The starting design is an antibody Fv modelled against a DUF3297 family protein from Comamonadaceae.

Target sequence: MNETTPFPPLPDHLSIDQRSPFHVAAVFEHDVGIRLNDKERLDVAEYCISEGWVKVPAGKTLDRKGNPLLIKLKGKVEAFYL

Starting design: VH: EVQLLESGGGLVQPGGSLRLSCAASGFSVISFSVAWVRQAPGKGLEWVSLLRGKTGETYYADSVKGRFTISRDNSKNTLFLQMNRLRVEDTAVYFCVRRGNKFSPSFGLWGRGTLVTVSS VL: DIQMTQSPSTLSASVGDRVTMTCRASQTVELLLAWYQQKPGKAPKLLIYQTSMLASGIPSRFSGSGSGTEFTLTISSLQPDDVATYYCQQYYDGYTFGLGTKVEIK

Predicted complex (target, then binder):
């Protein structure tokens, strides 16, 4: 699989969770960067640009599947391909 | 199916040059950041350089700035590390690595490494 | 540069033991900490990213915890396949690895 993969437009709302309705598999064939309030964040699991938030792990707390519980941080959100 | 394969390692004298290759398969080198990480014999890991997929921005550790150049050939889906003015302390196994794709820049895909030995 | 200090440098335990090793950063790296397993003659393999997230295909006996400057990797029940050297790595500012903890079966 050495063919160039096209860069789909980054959606307004995106989640890494494959079960989320906001998961877009084609985007994850690329490297994606997220800034919150002009600072790049490396721990983002979900974002919504128009609503101005990201979801990040809340430390030690796990959900029912063993994944970290996510918390919402508000601010200016930018998404870009790296 | 997804893999990285390094080549071009060998024995070189101090002050010499060597070019490493990293052939990528199962993904496009313009879609992910790819890096070089090295490990001196019996030692730990040291990040060397990174090339961004889309932007093509390059980053280097201070220990190699001005001597090493990371680049790629998109038509061959291959990355390169040009190493000039080699020193004994550059002796290491050089791994090609891909940064992860889930908003986390962890190194999730590693090649098997290629050995570079710098000695008189 | 952010320095990463791992302890102990070597750890011996029996099959079935709970094994814990630590990684300390010279300044906060928040949750941006990964763990790798490396067996002799092989490339490192990603175990954990973001302090506690298991990488794909990694057995659930591996877990990570911590924040800021202090982090732990735990193997809940040591298996013979877990004999390896374990490296922590921060990616908060650049990429810095610890010197490793070698795990052996006694």
């Amino acid at each position: 699989m050495n063919e160039t993969t096209p860069f789909p437009p980054l959606p307004d709302h995106l989640s890494i969770d494959q079960r989320s309705p906001f998961h877009v598999a084609a985007v994850f064939e690329h490297d994606v960067g997220i800034r919150l309030n002009d600072k790049e964040r490396l721990d983002v699991a979900e974002y919504c640009i128009s609503e101005g938030w990201v979801k990040v792990p809340a430390g030690k707390t796990l959900d029912r599947k063993g994944n970290p519980l996510l918390i919402k941080l508000k601010g200016k959100v930018e998404a870009f391909y790296l | 199916e997804v893999q990285l394969l390094e080549s071009g390692g060998g024995l070189v004298q101090p002050g010499g040059s060597l070019r490493l290759s990293c052939a990528a398969s199962g993904f496009s080198v313009i879609s992910f950041s790819v890096a070089w990480v090295r490990q001196a014999p019996g030692k730990g890991l040291e990040w060397v350089s990174l090339l961004r997929g889309k932007t093509g921005e390059t980053y280097y550790a201070d220990s190699v700035k001005g001597r090493f150049t990371i680049s790629r050939d998109n038509s061959k889906n291959t990355l390169f590390l040009q190493m000039n003015r080699l020193r004994v302390e550059d002796t290491a196994v050089y791994f090609c690595v891909r940064r992860g794709n889930k908003f986390s820049p962890s190194f999730g895909l590693w090649g098997r490494g290629t050995l570079v030995t710098v000695s008189s | 540069d952010i320095q990463m200090t791992q302890s102990p440098s070597t750890l011996s335990a029996s099959v079935g033991d709970r094994v814990t090793m630590t990684c300390r950063a010279s300044q906060t790296v928040e949750l941006l900490l990964a763990w790798y397993q490396q067996k002799p003659g092989k490339a490192p393999k990603l175990l954990i990213y973001q302090t506690s997230m298991l990488a794909s295909g990694i057995p659930s006996r591996f877990s990570g915890s911590g924040s800021g400057t202090e982090f732990t990797l735990t193997i809940s029940s040591l298996q013979p396949d877990d004999v390896a050297t374990y490296y922590c790595q921060q990616y908060y500012d650049g990429y810095t690895f610890g010197l490793g903890t070698k795990v052996e079966i006694k």

Residues are numbered sequentially along each chain, and binder residues are labelled VH or VL. All structures and changes in binding are computed, and none has been checked by measurement.

In CDR-H3, VH F103 sits among target L14, I16, F28, V32, I34, V44 and Y47, while VH R99 forms a salt bridge with target D31. CDR-H1 lies along target E29 to D31, and CDR-H2 makes backbone hydrogen bonds with the target's C-terminal L82. VL meets target L42, D43 and P68. This design is the first baseline.

## Mutant 1

With VH I30L, R52V and F103Y, predicted binding is much weaker. No reliable pose emerges, so the former contacts with target F7, L82 and the hydrophobic patch cannot be followed. Burying a tyrosine hydroxyl in that patch may be costly, but the three changes cannot be separated.

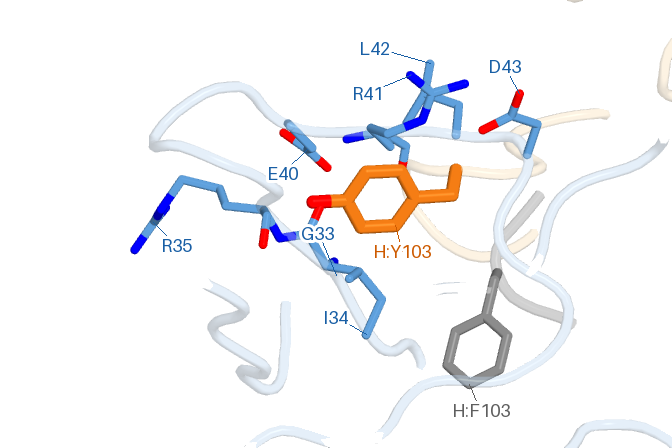
VH F103Y, overlaid on the earlier pose near target I34 and L42, with the old side chain gray, the new one orange and target residues blue. These views use one predicted model apiece and draw its polar contacts as dashes; a bond that most other predictions lack is treated as absent in the text.

## Mutant 2

VH R99L with VL L32K and S52E makes a far poorer predicted binder. Its placement is uncertain. Leucine cannot keep the salt bridge to target D31, and lysine puts charge where VL L32 lay against target L42; either could contribute. VL S52 had no lasting contact.

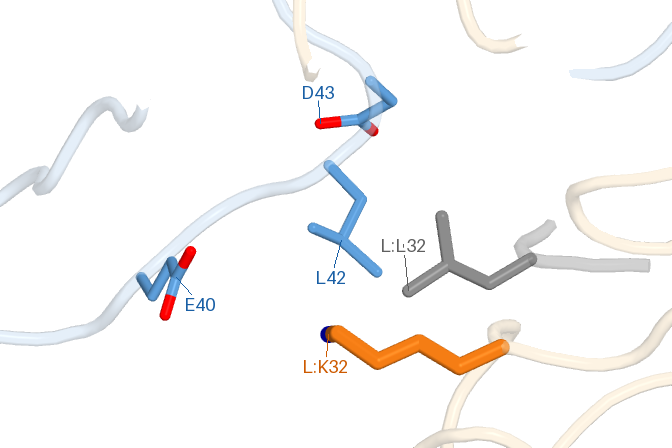
VL L32K near target E40, L42 and D43.

## Mutant 3

VH G100S and P105G with VL L31N and T51S improve the modelled interface. VL L31 only grazed target P57 and G59, whereas asparagine hydrogen-bonds to target D43, a plausible source of the gain. VL Q50 also bonds to the target L42 backbone. VH G105 gives up most of proline's contact with that leucine, and neither new serine holds the target. The four changes enter the baseline together.

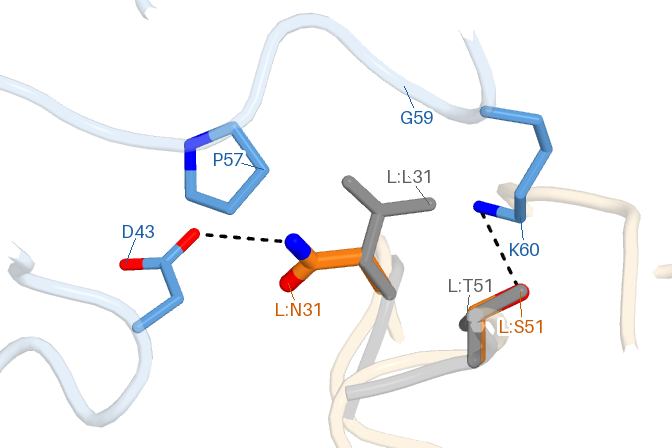
VL L31N and T51S near target D43, P57, G59 and K60.

## Mutant 4

On adding VH R52H and G53V with VL N31D and L32H, the modelled interface deteriorates sharply. The pose is unresolved. In the baseline, VH R52 pairs with target E40, VH G53 bonds to target L82 through the backbone, and VL L32 touches target L42 and D43. Aspartate at VL 31 would face target D43 with a like charge, one of several possible penalties.

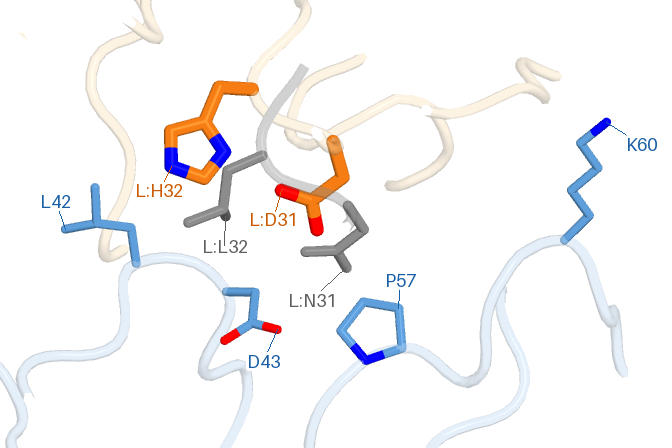
VL L32H and N31D near target L42, D43 and P57.

## Mutant 5

VH I30G and S33D with VL L32M leave predicted binding far weaker. The model finds no dependable placement. VH S33 hydrogen-bonded to target D31, which aspartate would probably repel. Glycine removes the side chain that met target T4, and methionine keeps VL 32 bulky.

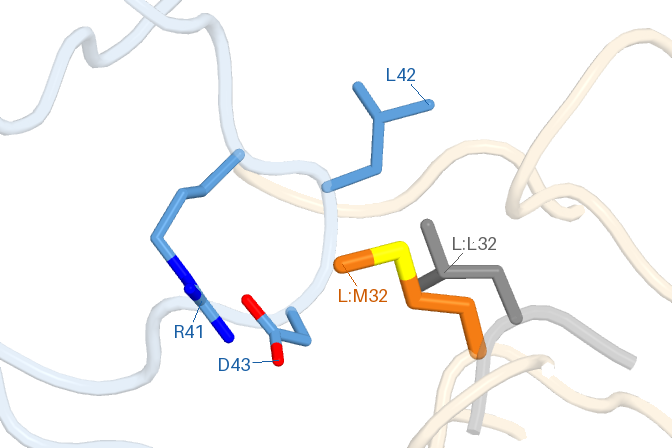
VL L32M near target R41, L42 and D43.

## Mutant 6

With VL L32A, predicted binding is much stronger. Leucine pressed against target L42 and D43, while alanine only brushes them. VL Q50 loses its bond to the target L42 backbone, but VL N31 adds a backbone hydrogen bond to target D43, VH N101 settles against target F28, and VH F103 reaches target A45. The smaller side chain probably lets the surrounding loops seat more closely, which is consistent with the losing mutants that carried lysine, histidine or methionine here. This mutant becomes the baseline.

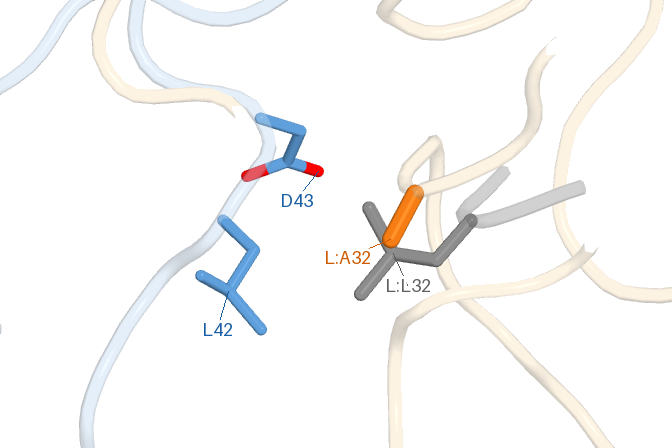
VL L32A beside target L42 and D43.

## Mutant 7

VH S31I, G53N and K102W yield a much poorer predicted binder. The isoleucine keeps serine's contacts with target H30 and D31, the asparagine bonds to the target L82 backbone, and the tryptophan meets target F28 where lysine met target I16. Elsewhere, VH F32, R52 and F103 lose target D31, L82 and A45, respectively. The added bulk may shift the loops, though these contacts explain the size of the loss poorly.

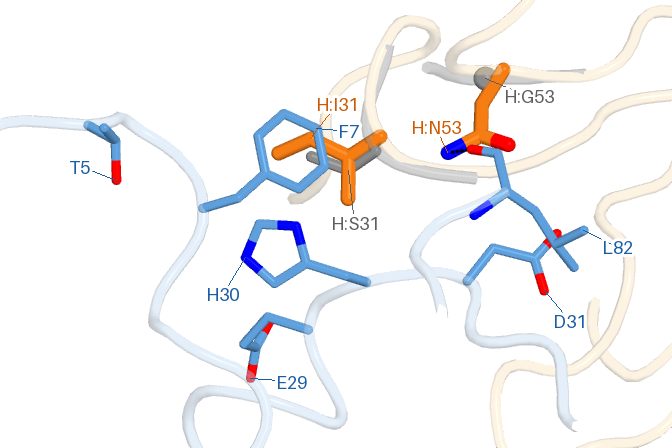
VH S31I and G53N near target H30, D31 and L82.

## Mutant 8

The modelled interface deteriorates with VH I30W, F32T and G53M. Tryptophan retains the contact with target T4, but threonine loses most of phenylalanine's coverage of target E29, H30 and D31. VH M53 makes no stable contact, and neighbouring VH K54 loses its backbone bond to target L82. A side chain at VH 53 may disturb that pairing.

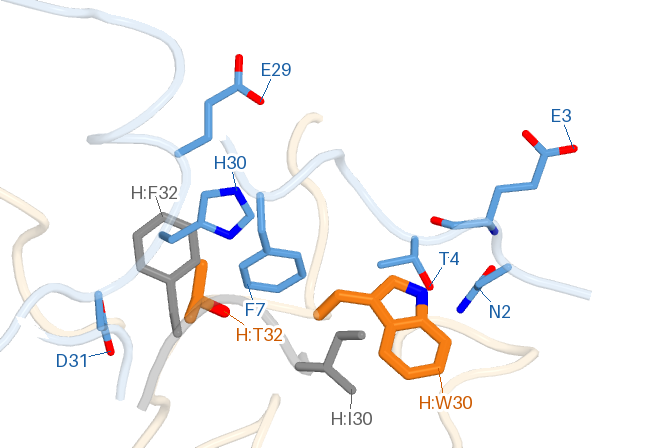
VH F32T and I30W near target T4, E29, H30 and D31.

## Mutant 9

Combining VH N101E, K102H and G105L with VL Y92H weakens predicted binding greatly. Glutamate loses asparagine's hydrogen bond to the target F28 backbone, whose carbonyl it could not donate to. VL H92 loses tyrosine's bond to target K39. VH H102 keeps target I16 and VH L105 gains contact with target L42, so the lost bonds are the likelier cause.

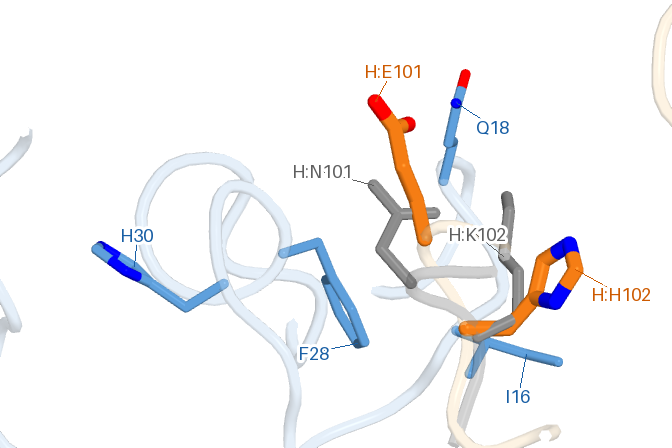
VH K102H and N101E near target I16, Q18 and F28.

## Mutant 10

VL M53L leaves predicted binding about the same. Leucine keeps methionine's contact with target P68 and adds target P57. Either nonpolar side chain appears to suit these prolines, and the baseline keeps methionine.

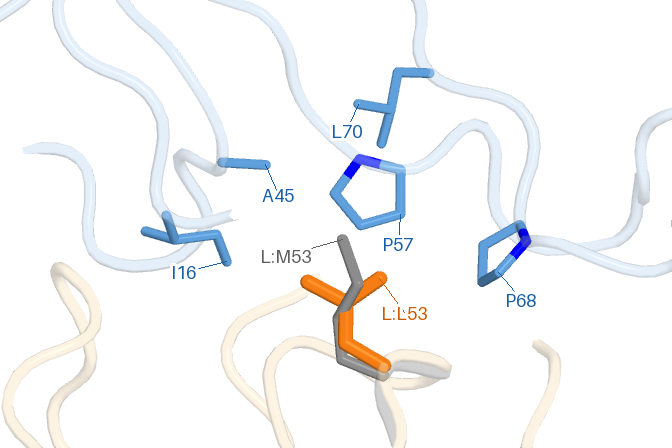
VL M53L near target P57, P68 and L70.

## Mutant 11

With VL V29I, the modelled interface is essentially unchanged. Neither residue holds a contact with the target, so the extra carbon probably has little to act on. Valine stays.

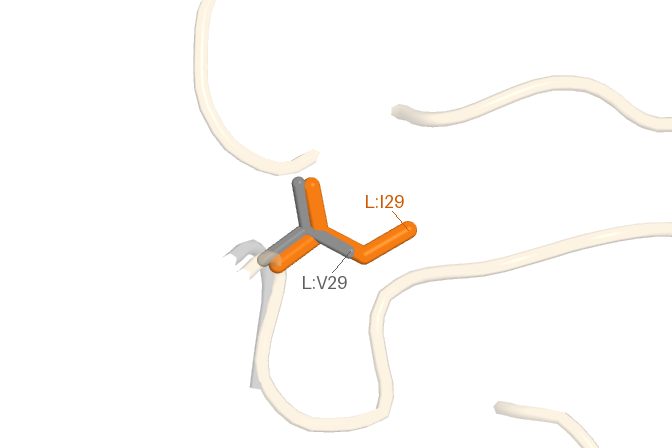
VL V29I, with no target residue close enough to be drawn.

## Mutant 12

Predicted binding falls steeply with VH F32Y and S100K plus VL N31Y and S52T. No trustworthy pose remains. In the baseline, VL N31 hydrogen-bonds to target D43 and the target P57 backbone, a compact arrangement that tyrosine is unlikely to reproduce. The other changes, at positions beside target D31 and P68, may also contribute.

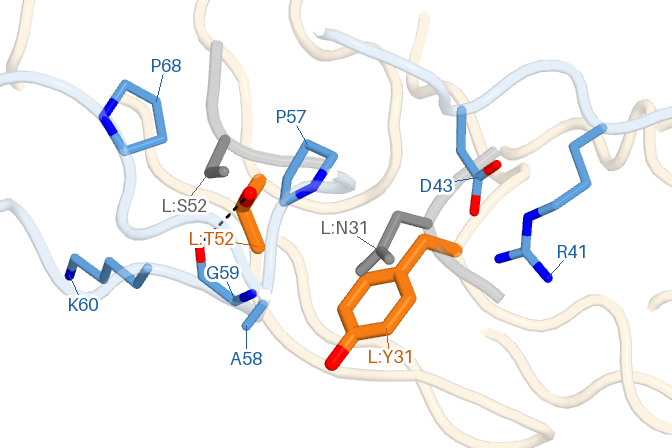
VL N31Y and S52T near target D43, P57 and P68.

## Mutant 13

VH G105D is neither a better nor a poorer predicted binder. Like glycine, aspartate only skims target L42. VH R99 adds contacts with target D31 and the V32 backbone, and VH T55 meets target L82, without net benefit. The baseline retains glycine.

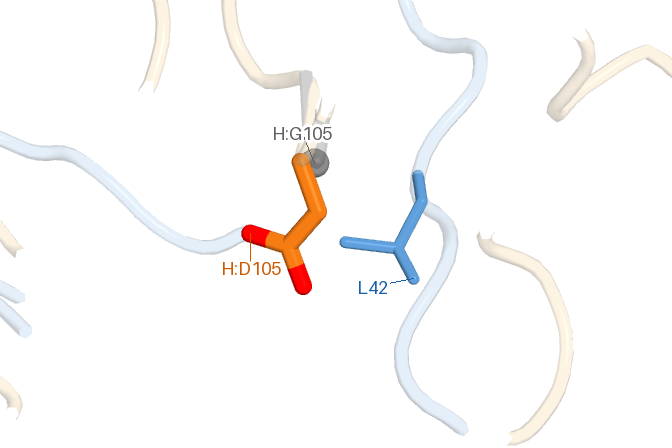
VH G105D beside target L42.

## Mutant 14

VH S28G, R99E and F103L make the modelled interface much worse. Glutamate replaces the salt bridge to target D31 with a like-charge approach. Leucine still touches target I16, F28, V32 and V44 but no longer reaches L14, I34, A45 or Y47. Repulsion and an underfilled patch probably both matter, while VH G28 only grazes target E3.

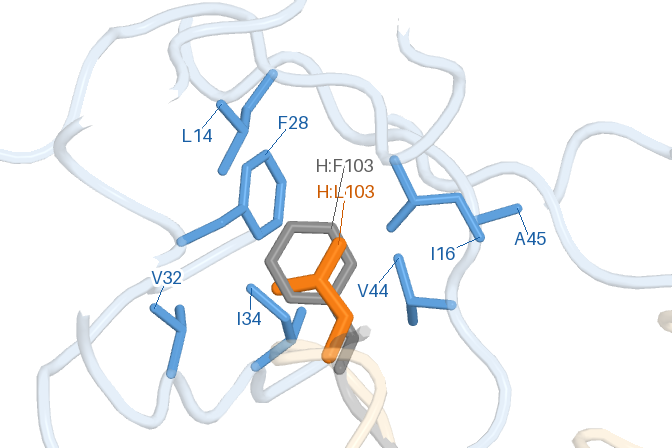
VH F103L among target L14, I16, F28, V32, I34 and V44.

## Mutant 15

With VH I30W and F32I and VL Y91P, predicted binding is stronger. Tryptophan leaves target T4 and lightly touches target F7. Isoleucine keeps target H30 and D31 but not E29, and proline preserves tyrosine's contact with target L42. VL A32 now rests against target L42 and VL Y92 against target R41, although VL E30 loses a salt bridge to target K39 and VH S31 trades its backbone bond to target D31 for one to H30. Closer seating of VL may explain the gain, but no change is isolated, and VH I30W also appeared in the poorer mutant 8. All three are carried forward.

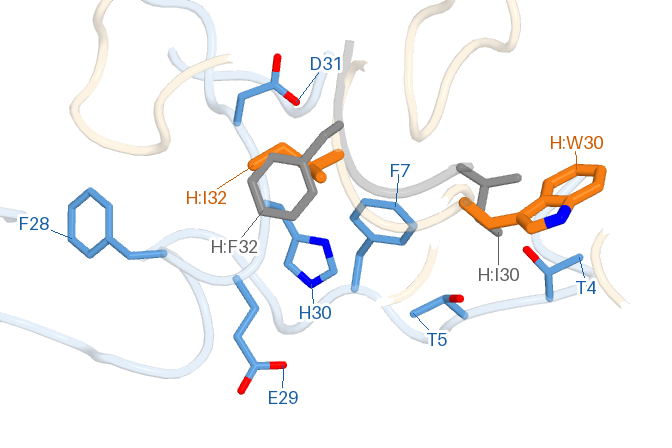
VH F32I and I30W near target F7, H30 and D31.

## Mutant 16

VH S31L, N101V and F103N with VL Q50L produce a far poorer predicted binder. The model cannot place it with confidence. Asparagine is small and polar for the patch that VH F103 filled. Valine and leucine also lack the amides through which VH N101 and VL Q50 bonded to the backbones of target F28 and V44.

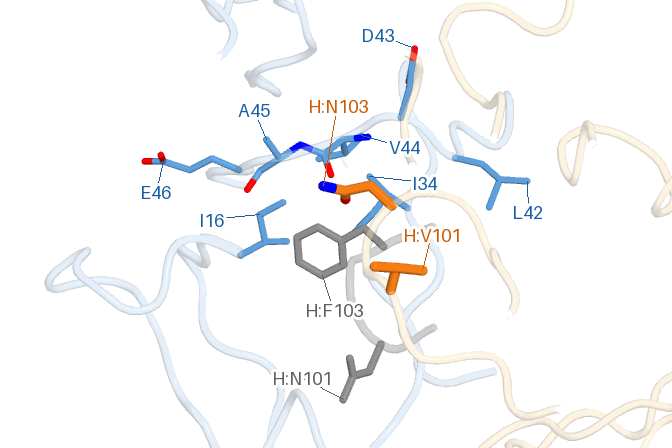
VH F103N and N101V, overlaid on the earlier pose near target I16, I34 and V44.

## Final design and target preferences

Mutant 15 is the best design overall, with a confidently modelled interface and much stronger predicted binding than the start. It carries VH I30W, F32I, G100S and P105G, and VL L31N, L32A, T51S and Y91P.

Final design: VH: EVQLLESGGGLVQPGGSLRLSCAASGFSVWSISVAWVRQAPGKGLEWVSLLRGKTGETYYADSVKGRFTISRDNSKNTLFLQMNRLRVEDTAVYFCVRRSNKFSGSFGLWGRGTLVTVSS VL: DIQMTQSPSTLSASVGDRVTMTCRASQTVENALAWYQQKPGKAPKLLIYQSSMLASGIPSRFSGSGSGTEFTLTISSLQPDDVATYYCQQPYDGYTFGLGTKVEIK

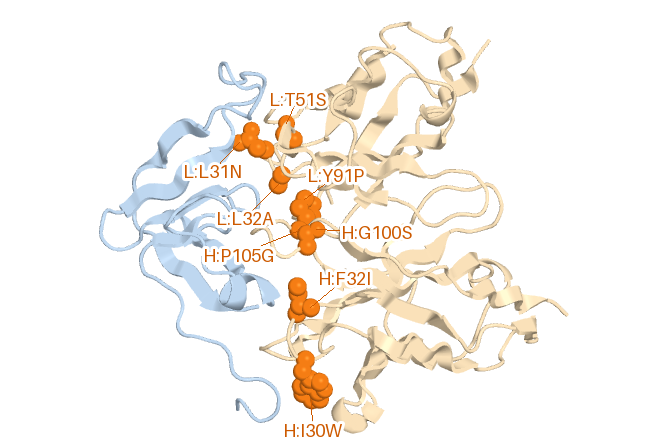
The final complex, with the target pale blue, the binder pale orange and side chains that differ from the start as orange spheres.

The predictions favor phenylalanine at VH 103 to fill the hydrophobic patch around target F28, and arginine at VH 99 with serine at VH 33 to engage target D31. They favor amides at VH 101, VL 31 and VL 50 for hydrogen bonds to target D43 and exposed backbone, and glycine at VH 53, where CDR-H2 pairs with target L82. These preferences are inferred from mutants with several changes. The clearest isolated result is that a small side chain at VL 32, beside target L42 and D43, is favored over leucine.

The predictions tolerate leucine at VL 53, isoleucine at VL 29 and aspartate at VH 105. They argue against acidic residues directly facing target D31 or D43, bulk at VL 32 or VH 53, and smaller or more polar replacements for VH F103.